Side-chain choices in a minibinder against a bacterial pyridoxal-dependent decarboxylase

The target is a bacterial pyridoxal-dependent decarboxylase, or possibly one domain of it: MFSLLAYGREGYRYIVDNSIELAQEFGNYIRKSSYFELLAEVRLNIVCFKVTAACDTAEFLQKLNKIGLVFMTPTTFNHEKGIRAAFVNWRTTIEDIKLVCSLIENMINIK

The starting design is a three-helix minibinder of 63 residues: GPRVWTEKEEEYALEIWIILLYYLEQGESIEEAINKAYDIVDLDEFPSEEEAMEFIEEVLEEI

Modelled complex:
Amino acid sequence: MFSLLAYGREGYRYIVDNSIELAQEFGNYIRKSSYFELLAEVRLNIVCFKVTAACDTAEFLQKLNKIGLVFMTPTTFNHEKGIRAAFVNWRTTIEDIKLVCSLIENMINIK
Amino acid sequence: GPRVWTEKEEEYALEIWIILLYYLEQGESIEEAINKAYDIVDLDEFPSEEEAMEFIEEVLEEI
């Protein structure tokens, strides 16, 4: 599955670079949102953030993880409860992340 | 790797794999890349720091 021989150096570089770019795009969305707050600067393929609006976090995570574009788990950062999003799917595109951000906005902006 | 990972472990392995590859491509030593991945990993997902480090080493063996 993870074998270097399966992907070659150029394939690995693409996977790494794409994952970092996706994390930056998602982090930008979180940074601009009034419903979320970054818990740390975006690091590589990882975004740590918290929800500042009222939200069923388990249901939120279940729905987003079901899409399969981002791996999100509950986390604790500096004693604050939050969410860790990891960008691990090499087939995910920037347009997919824009769609995820739109879906998140619709989910959290419930009357 | 030497054992079958659960689906959740597979997702963490992918996360860590990308981190390790990034630092190795930057020219860092194997030890430095492992330490960098350890600093990024969510320690709450592991019973101990030792088990987190062991998991990172398992992932490295798949590279």

The site on the target has a largely nonpolar stretch formed by Phe2, Tyr12, Ile15, Val16, Ile20, Leu44 and Val88. Target Arg9 and Arg13 lie at one end, with Phe71, Thr75 and Arg84 toward the other. The binder lays its first helix along this surface, while its second helix and the following loop approach target Arg84.

Every structure here is computed, and each substitution's effect is inferred from the predicted interface, with nothing measured. Each mutant is built on and compared with the reference, meaning the best design so far. Substituted residues always belong to the binder.

1. In the mutant combining leucine 21 to threonine, isoleucine 40 to leucine and aspartate 42 to glutamate, the predicted interaction with the target is greatly weakened. In the reference, Leu21 rests on target Tyr12 and Val16, the Ile40 backbone hydrogen-bonds to target Arg84, and Asp42 lies against that arginine while hydrogen-bonding to target Thr75. The mutant cannot be placed reliably, and no single substitution can be blamed.

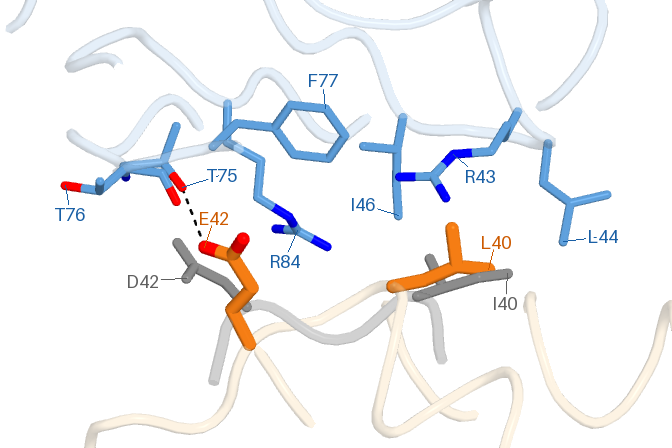
Isoleucine 40 to leucine and aspartate 42 to glutamate near target Arg43, Thr75 and Arg84, with old side chains gray, new ones orange and target residues blue. Dashes in these pictures mark polar contacts in a single prediction; only those that persist from model to model count as bonds in the text.

2. The verdict on tyrosine 22 to glutamine is sharply reduced predicted binding. Tyr22 covers target Val16, Ile20 and Leu44, and with glutamine no dependable binding mode emerges. This aliphatic patch probably needs the broad face of the ring, which a flexible polar amide replaces poorly.

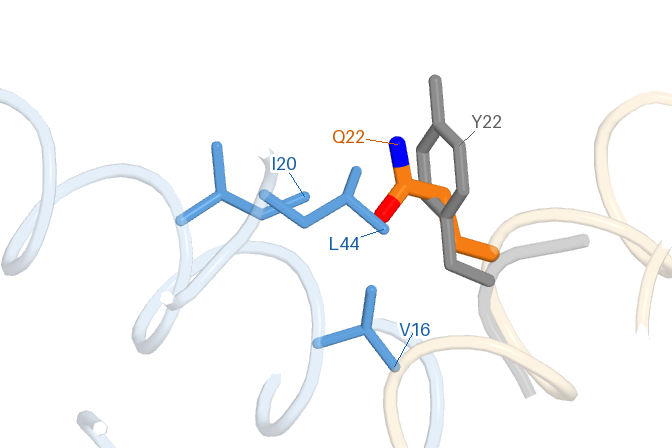
Tyrosine 22 to glutamine, overlaid on the reference pose, with target Val16, Ile20 and Leu44.

3. Taken together, alanine 13 to arginine, glutamate 25 to aspartate and glutamate 62 to arginine appear to strongly disfavor modelled binding. Ala13 and Glu62 touch target Phe2 in the reference, and Glu25 forms salt bridges with target Arg9 and Arg13. Bulky cations may crowd the phenylalanine, or the shorter acid may fit less well, but the mutant's position is too uncertain to tell.

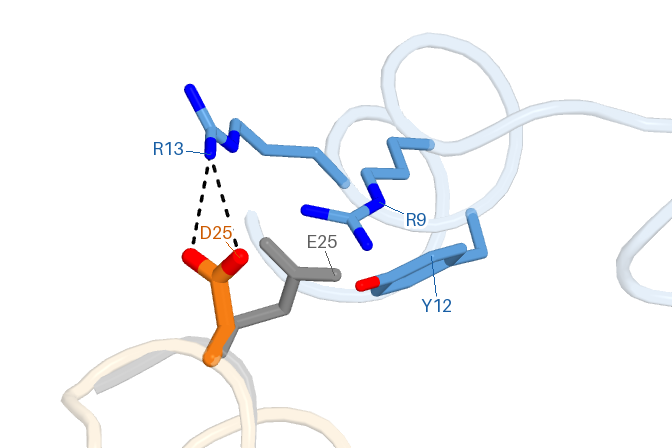
Glutamate 25 to aspartate beside target Arg9, Tyr12 and Arg13.

4. In the leucine 21 to arginine mutant, the computed interaction is weakened. Arginine still lies against target Tyr12 and Val16, though binder Ala13 loses touch with target Phe2. Its methylenes can stand in for some of leucine's surface, but a charged group is probably unwelcome in so nonpolar a setting.

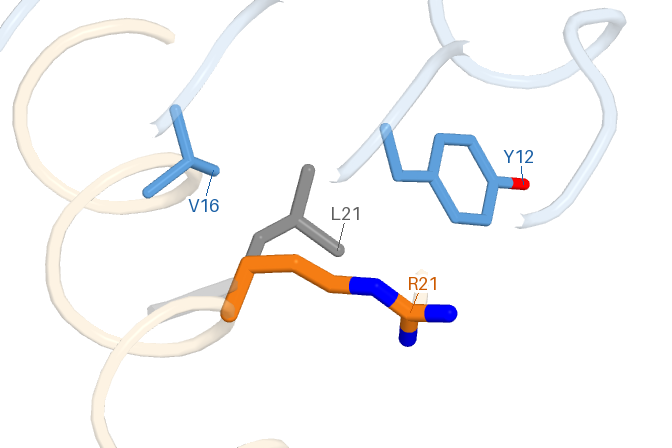
Leucine 21 to arginine beside target Tyr12 and Val16.

5. The verdict on glutamate 25 to leucine is greatly improved predicted binding, and this mutant becomes the reference. The salt bridges to target Arg9 and Arg13 give way to packing against those arginines and target Tyr12, while the contact of binder Ala13 with target Phe2 is lost. Exposed salt bridges often yield little because water already solvates the charges. Leucine plausibly gains more by covering the aromatic ring and the arginines' hydrocarbon stems.

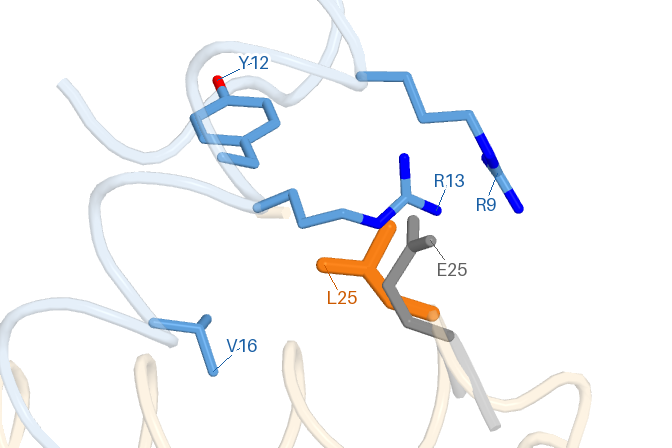
Glutamate 25 to leucine among target Arg9, Tyr12, Arg13 and Val16.

6. As a group, tyrosine 12 to arginine, isoleucine 18 to valine and glutamate 62 to lysine are predicted to disfavor binding strongly. Binder position 12 leaves target Phe71 and brings a positive charge near target Arg84. Val18 keeps target Val16 and Asn45 but no longer reaches Ser19 or Val88, and Lys62 gives up target Phe2 and only grazes Met1. Binder Ile40 switches its backbone hydrogen bond from target Arg84 to Arg43, and binder Asp42 loses its partners. Repulsion and lost packing may both contribute.

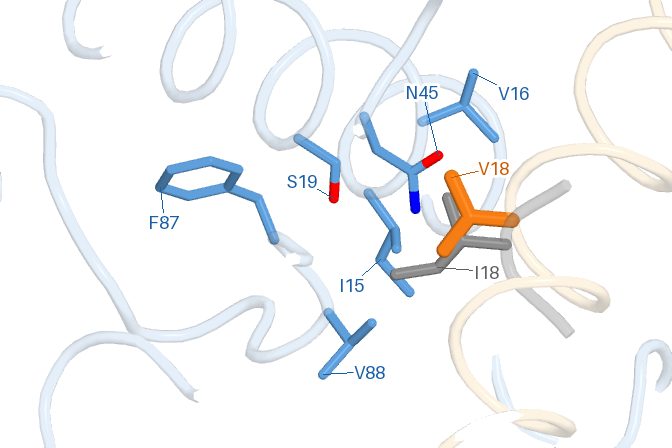
Isoleucine 18 to valine among target Val16, Ser19, Asn45 and Val88.

7. In the lysine 8 to phenylalanine mutant, the modelled interaction is weakened. Lys8 leans on target Phe71, and the new ring keeps that contact and adds target Thr73. The contacts do not explain the decline, a reminder that touching more of the target need not help.

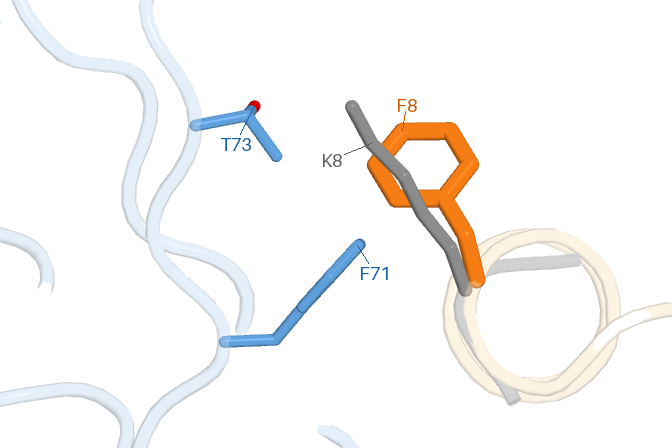
Lysine 8 to phenylalanine beside target Phe71 and Thr73.

8. The verdict on isoleucine 40 to serine is much reduced predicted binding. The hydrogen bond to target Arg84 comes from the binder's backbone and survives, so it cannot account for the change. A large nonpolar side chain may be needed to support this end of the second helix or to shelter the interface from water.

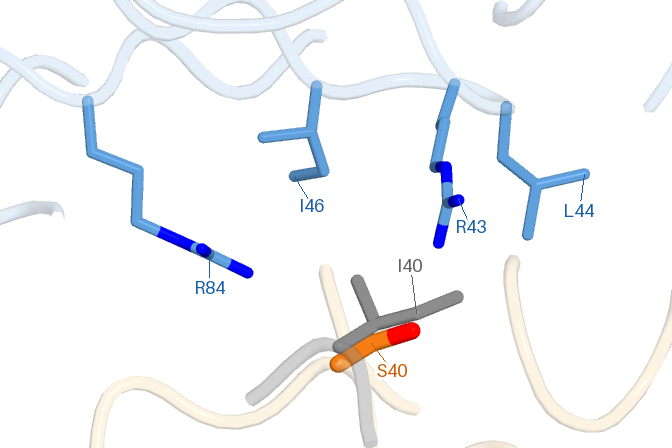
Isoleucine 40 to serine near target Arg43, Leu44, Ile46 and Arg84.

9. Taken on its own, aspartate 42 to proline appears to disfavor computed binding. Proline stays against target Arg84 but cannot make aspartate's hydrogen bond to target Thr75, and a new contact between binder Trp5 and target Met1 does not compensate. The missing bond is a likely cause, although proline also removes a charge and restricts the loop.

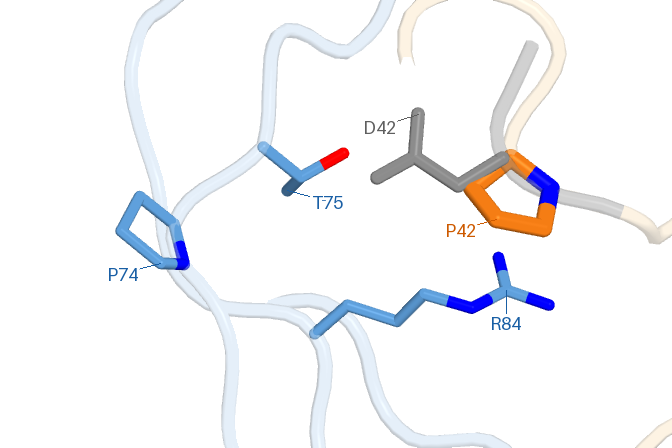
Aspartate 42 to proline beside target Pro74, Thr75 and Arg84.

10. With tyrosine 23 to valine, aspartate 39 to glutamine and isoleucine 40 to aspartate, the predicted interaction is greatly weakened. In the reference, Tyr23 sits against target Leu44, Asp39 just brushes target Arg43, and the Ile40 backbone bonds to target Arg84. The mutant has no trustworthy placement. Its polar residue at position 40 recalls the serine mutant, but the other substitutions may share responsibility.

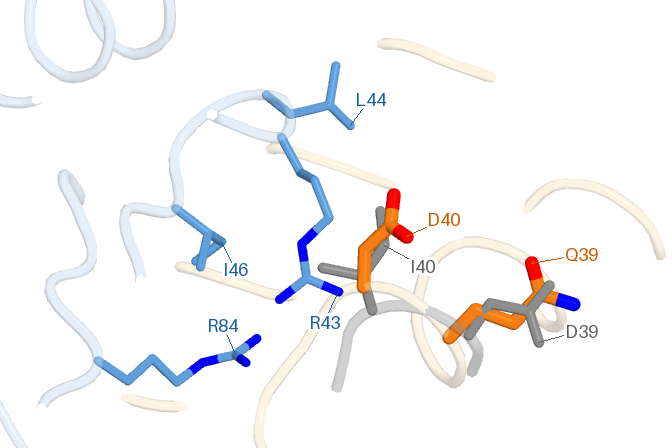
Isoleucine 40 to aspartate and aspartate 39 to glutamine, overlaid on the reference pose, near target Arg43, Leu44 and Arg84.

11. The verdict on leucine 21 to valine is improved predicted binding, so Val21 joins Leu25 in the reference. Valine keeps the contacts with target Tyr12 and Val16, while binder Trp5, Trp17 and Glu62 each gain contact with target Met1. A smaller side chain that is still nonpolar may let the surrounding surfaces settle together more closely.

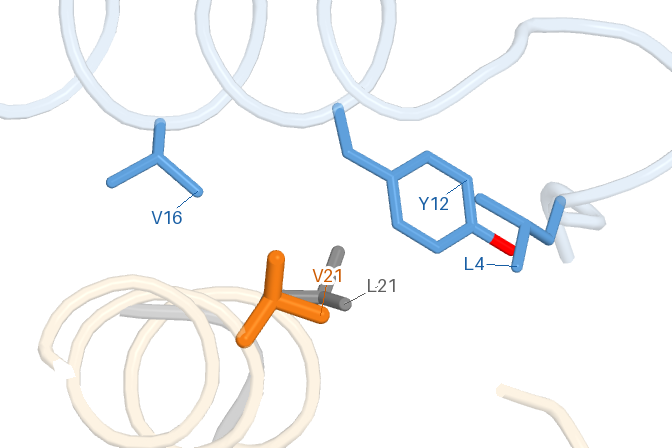
Leucine 21 to valine near target Leu4, Tyr12 and Val16.

12. Taken on its own, glutamate 11 to aspartate appears to be binding-neutral in the prediction. Either acid touches target Phe71, which suggests that one methylene more or less matters little here. The reference keeps Glu11.

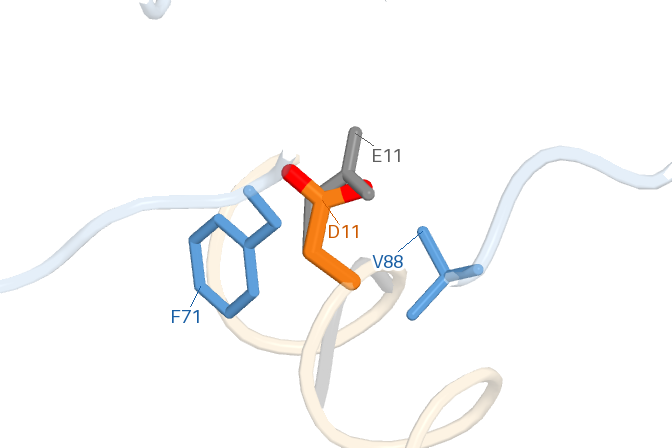
Glutamate 11 to aspartate near target Phe71 and Val88.

13. In the mutant carrying glutamate 11 to threonine, leucine 14 to tryptophan and tryptophan 17 to isoleucine, the computed interaction is much weakened. Trp14 trades target Met1 and Val88 for Phe2, Tyr7, Tyr12 and Ile15, much of the surface that Trp17 covers in the reference. Ile17 retains only target Phe2 and Tyr12, while Thr11 touches target Phe71 and Val88. Binder Ile18 loses target Val88, and the binder Ile63 backbone loses its hydrogen bond to target Tyr12. A tryptophan one helical turn away seems a poor replacement, though these substitutions are not separated.

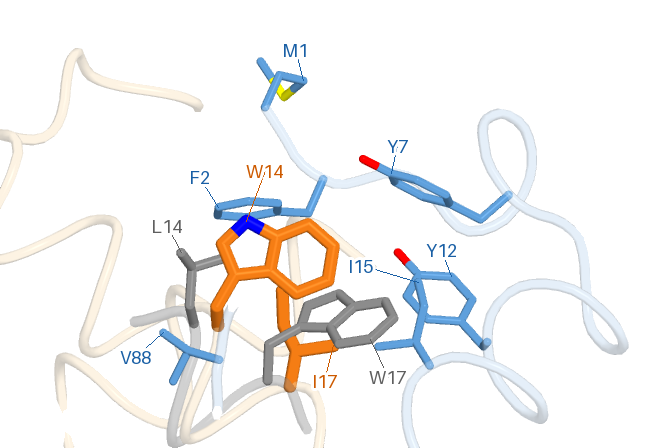
Leucine 14 to tryptophan and tryptophan 17 to isoleucine among target Met1, Phe2, Tyr7, Tyr12, Ile15 and Val88.

14. The verdict on isoleucine 40 to glutamate is sharply reduced modelled binding. Glutamate keeps the backbone bond to target Arg84 and even adds a salt bridge to target Arg43 and contact with target Leu44, so the contacts alone offer no explanation. Read alongside serine, the result suggests that nonpolar character matters more here than an added charge pair.

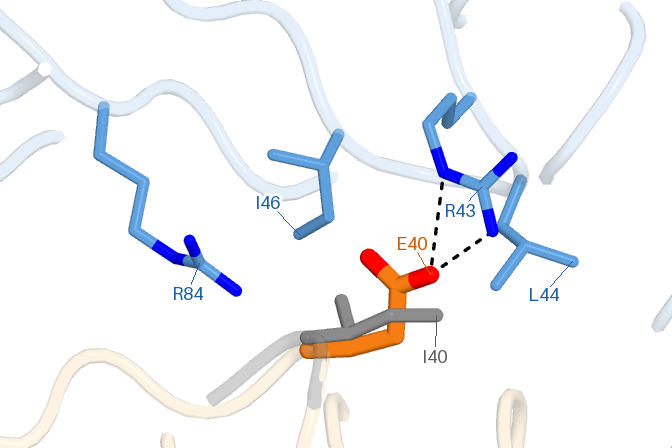
Isoleucine 40 to glutamate near target Arg43, Leu44, Ile46 and Arg84.

15. Together, glutamate 15 to proline, isoleucine 18 to glutamate and tyrosine 23 to leucine appear to strongly disfavor predicted binding. In the reference, Glu15 pairs with target Arg84 and touches target Ile46 and Ala86, Ile18 nestles among target Val16, Ser19, Asn45 and Val88, and Tyr23 meets target Leu44. No reliable complex emerges for the mutant. Proline within a helix and an acid in a packed position are both plausible causes.

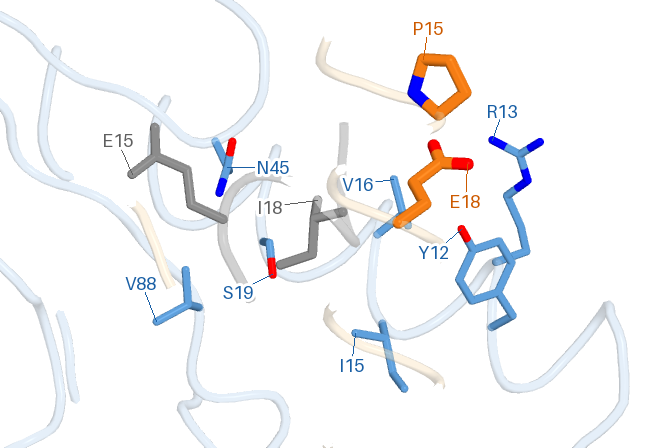
Isoleucine 18 to glutamate and glutamate 15 to proline near target Val16, Ser19, Asn45 and Val88.

16. In the mutant combining glutamate 11 to aspartate, tyrosine 12 to leucine and isoleucine 40 to leucine, the predicted interaction is strengthened, and all three enter the reference. Asp11 and Leu12 stay on target Phe71. Leu40 keeps the backbone bond to target Arg84 and adds packing against target Arg43, while binder Glu15 loses touch with target Ile46. Since Asp11 alone is neutral, the gain probably involves one or both leucines. Leu40 also occurs in the first mutant, showing how little a group's outcome says about each member.

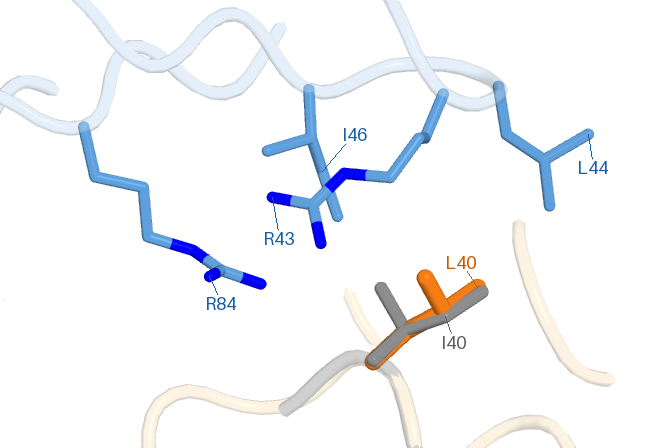
Isoleucine 40 to leucine near target Arg43, Leu44, Ile46 and Arg84.

17. The verdict on valine 41 to aspartate is greatly reduced computed binding. Val41 only skims target Arg84, and aspartate makes no lasting contact with the target. Its neighbors Leu40 and Asp42 lose their hydrogen bonds to target Arg84 and Thr75, binder Lys8 leaves target Phe71, and the third helix gains contacts with target Tyr12. Valine probably acts indirectly, by holding the loop in shape.

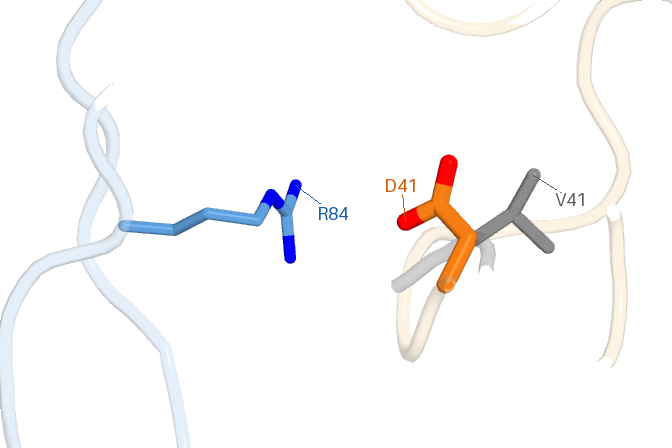
Valine 41 to aspartate near target Arg84.

18. Taken on its own, tryptophan 17 to arginine appears to strongly disfavor modelled binding. The indole spans target Met1, Phe2, Tyr12 and Ile15, whereas arginine finds no stable partner on the target. Binder Lys8 and Ile63 also lose their contacts. This nonpolar cluster seems to need a broad ring that a flexible cation cannot imitate.

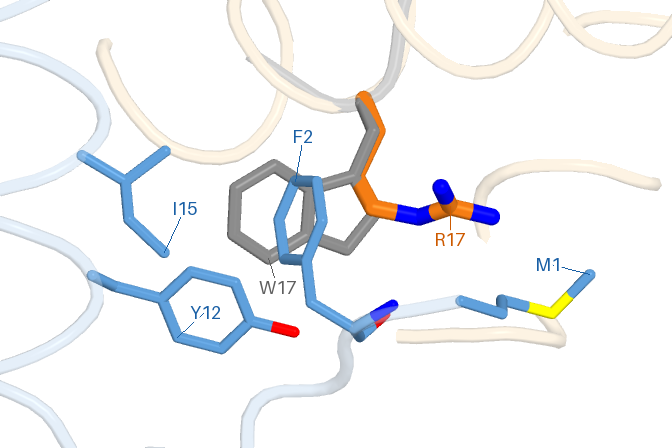
Tryptophan 17 to arginine among target Met1, Phe2, Tyr12 and Ile15.

19. In the leucine 25 to aspartate mutant, the predicted interaction is greatly weakened. Salt bridges to target Arg9 and Arg13 return, but this position's packing against target Tyr12 disappears, as do the contacts of binder Lys8 and Ile63. Both acids thus fare far worse than leucine, supporting the inference that this spot rewards nonpolar coverage over charge pairing.

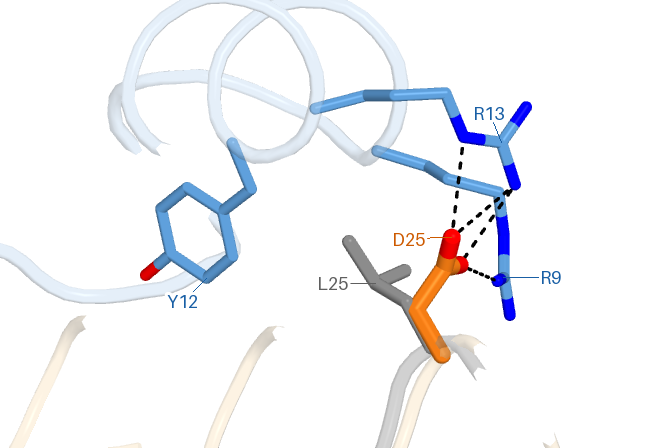
Leucine 25 to aspartate beside target Arg9, Tyr12 and Arg13.

The best design overall is mutant 16, which has a confidently modelled interface and is predicted to bind far better than the start. It carries Asp11, Leu12, Val21, Leu25 and Leu40: GPRVWTEKEEDLALEIWIILVYYLLQGESIEEAINKAYDLVDLDEFPSEEEAMEFIEEVLEEI

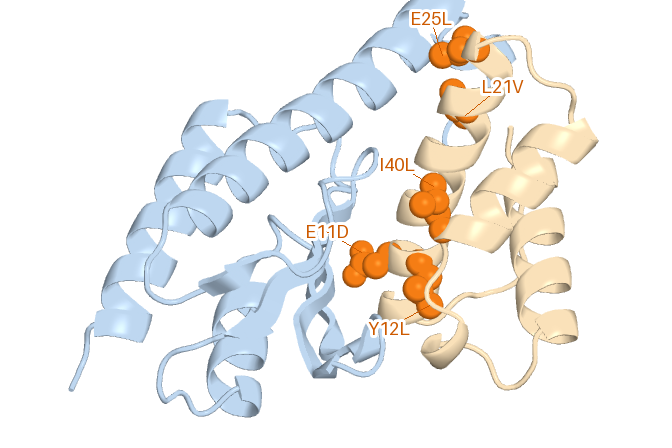
The final complex, with the target pale blue, the binder pale orange and side chains that differ from the start as orange spheres.

For this target, the predictions favor a first helix with a continuous nonpolar face. Large aromatics suit binder positions 17 and 22, with tryptophan over target Met1, Phe2, Tyr12 and Ile15, and tyrosine over target Val16, Ile20 and Leu44. Position 21 prefers compact valine to leucine or arginine, and position 25 prefers leucine to an acid despite the neighboring target arginines. Binder Leu14, Ile18, Ile19 and Tyr23 complete this face and Glu15 pairs with target Arg84, though none of these is tested alone.

Around target Arg84, the predictions favor leucine or isoleucine at binder position 40, valine at 41, and an aspartate at 42 that hydrogen-bonds to target Thr75. Beside target Phe71, either acid serves at binder position 11, leucine is accommodated at 12, and lysine does better than phenylalanine at 8. The designer should avoid putting charges into the nonpolar face, polar residues at 40 or 41, or proline at 42. Above all, the predictions argue against giving up a nonpolar side chain merely to gain a salt bridge.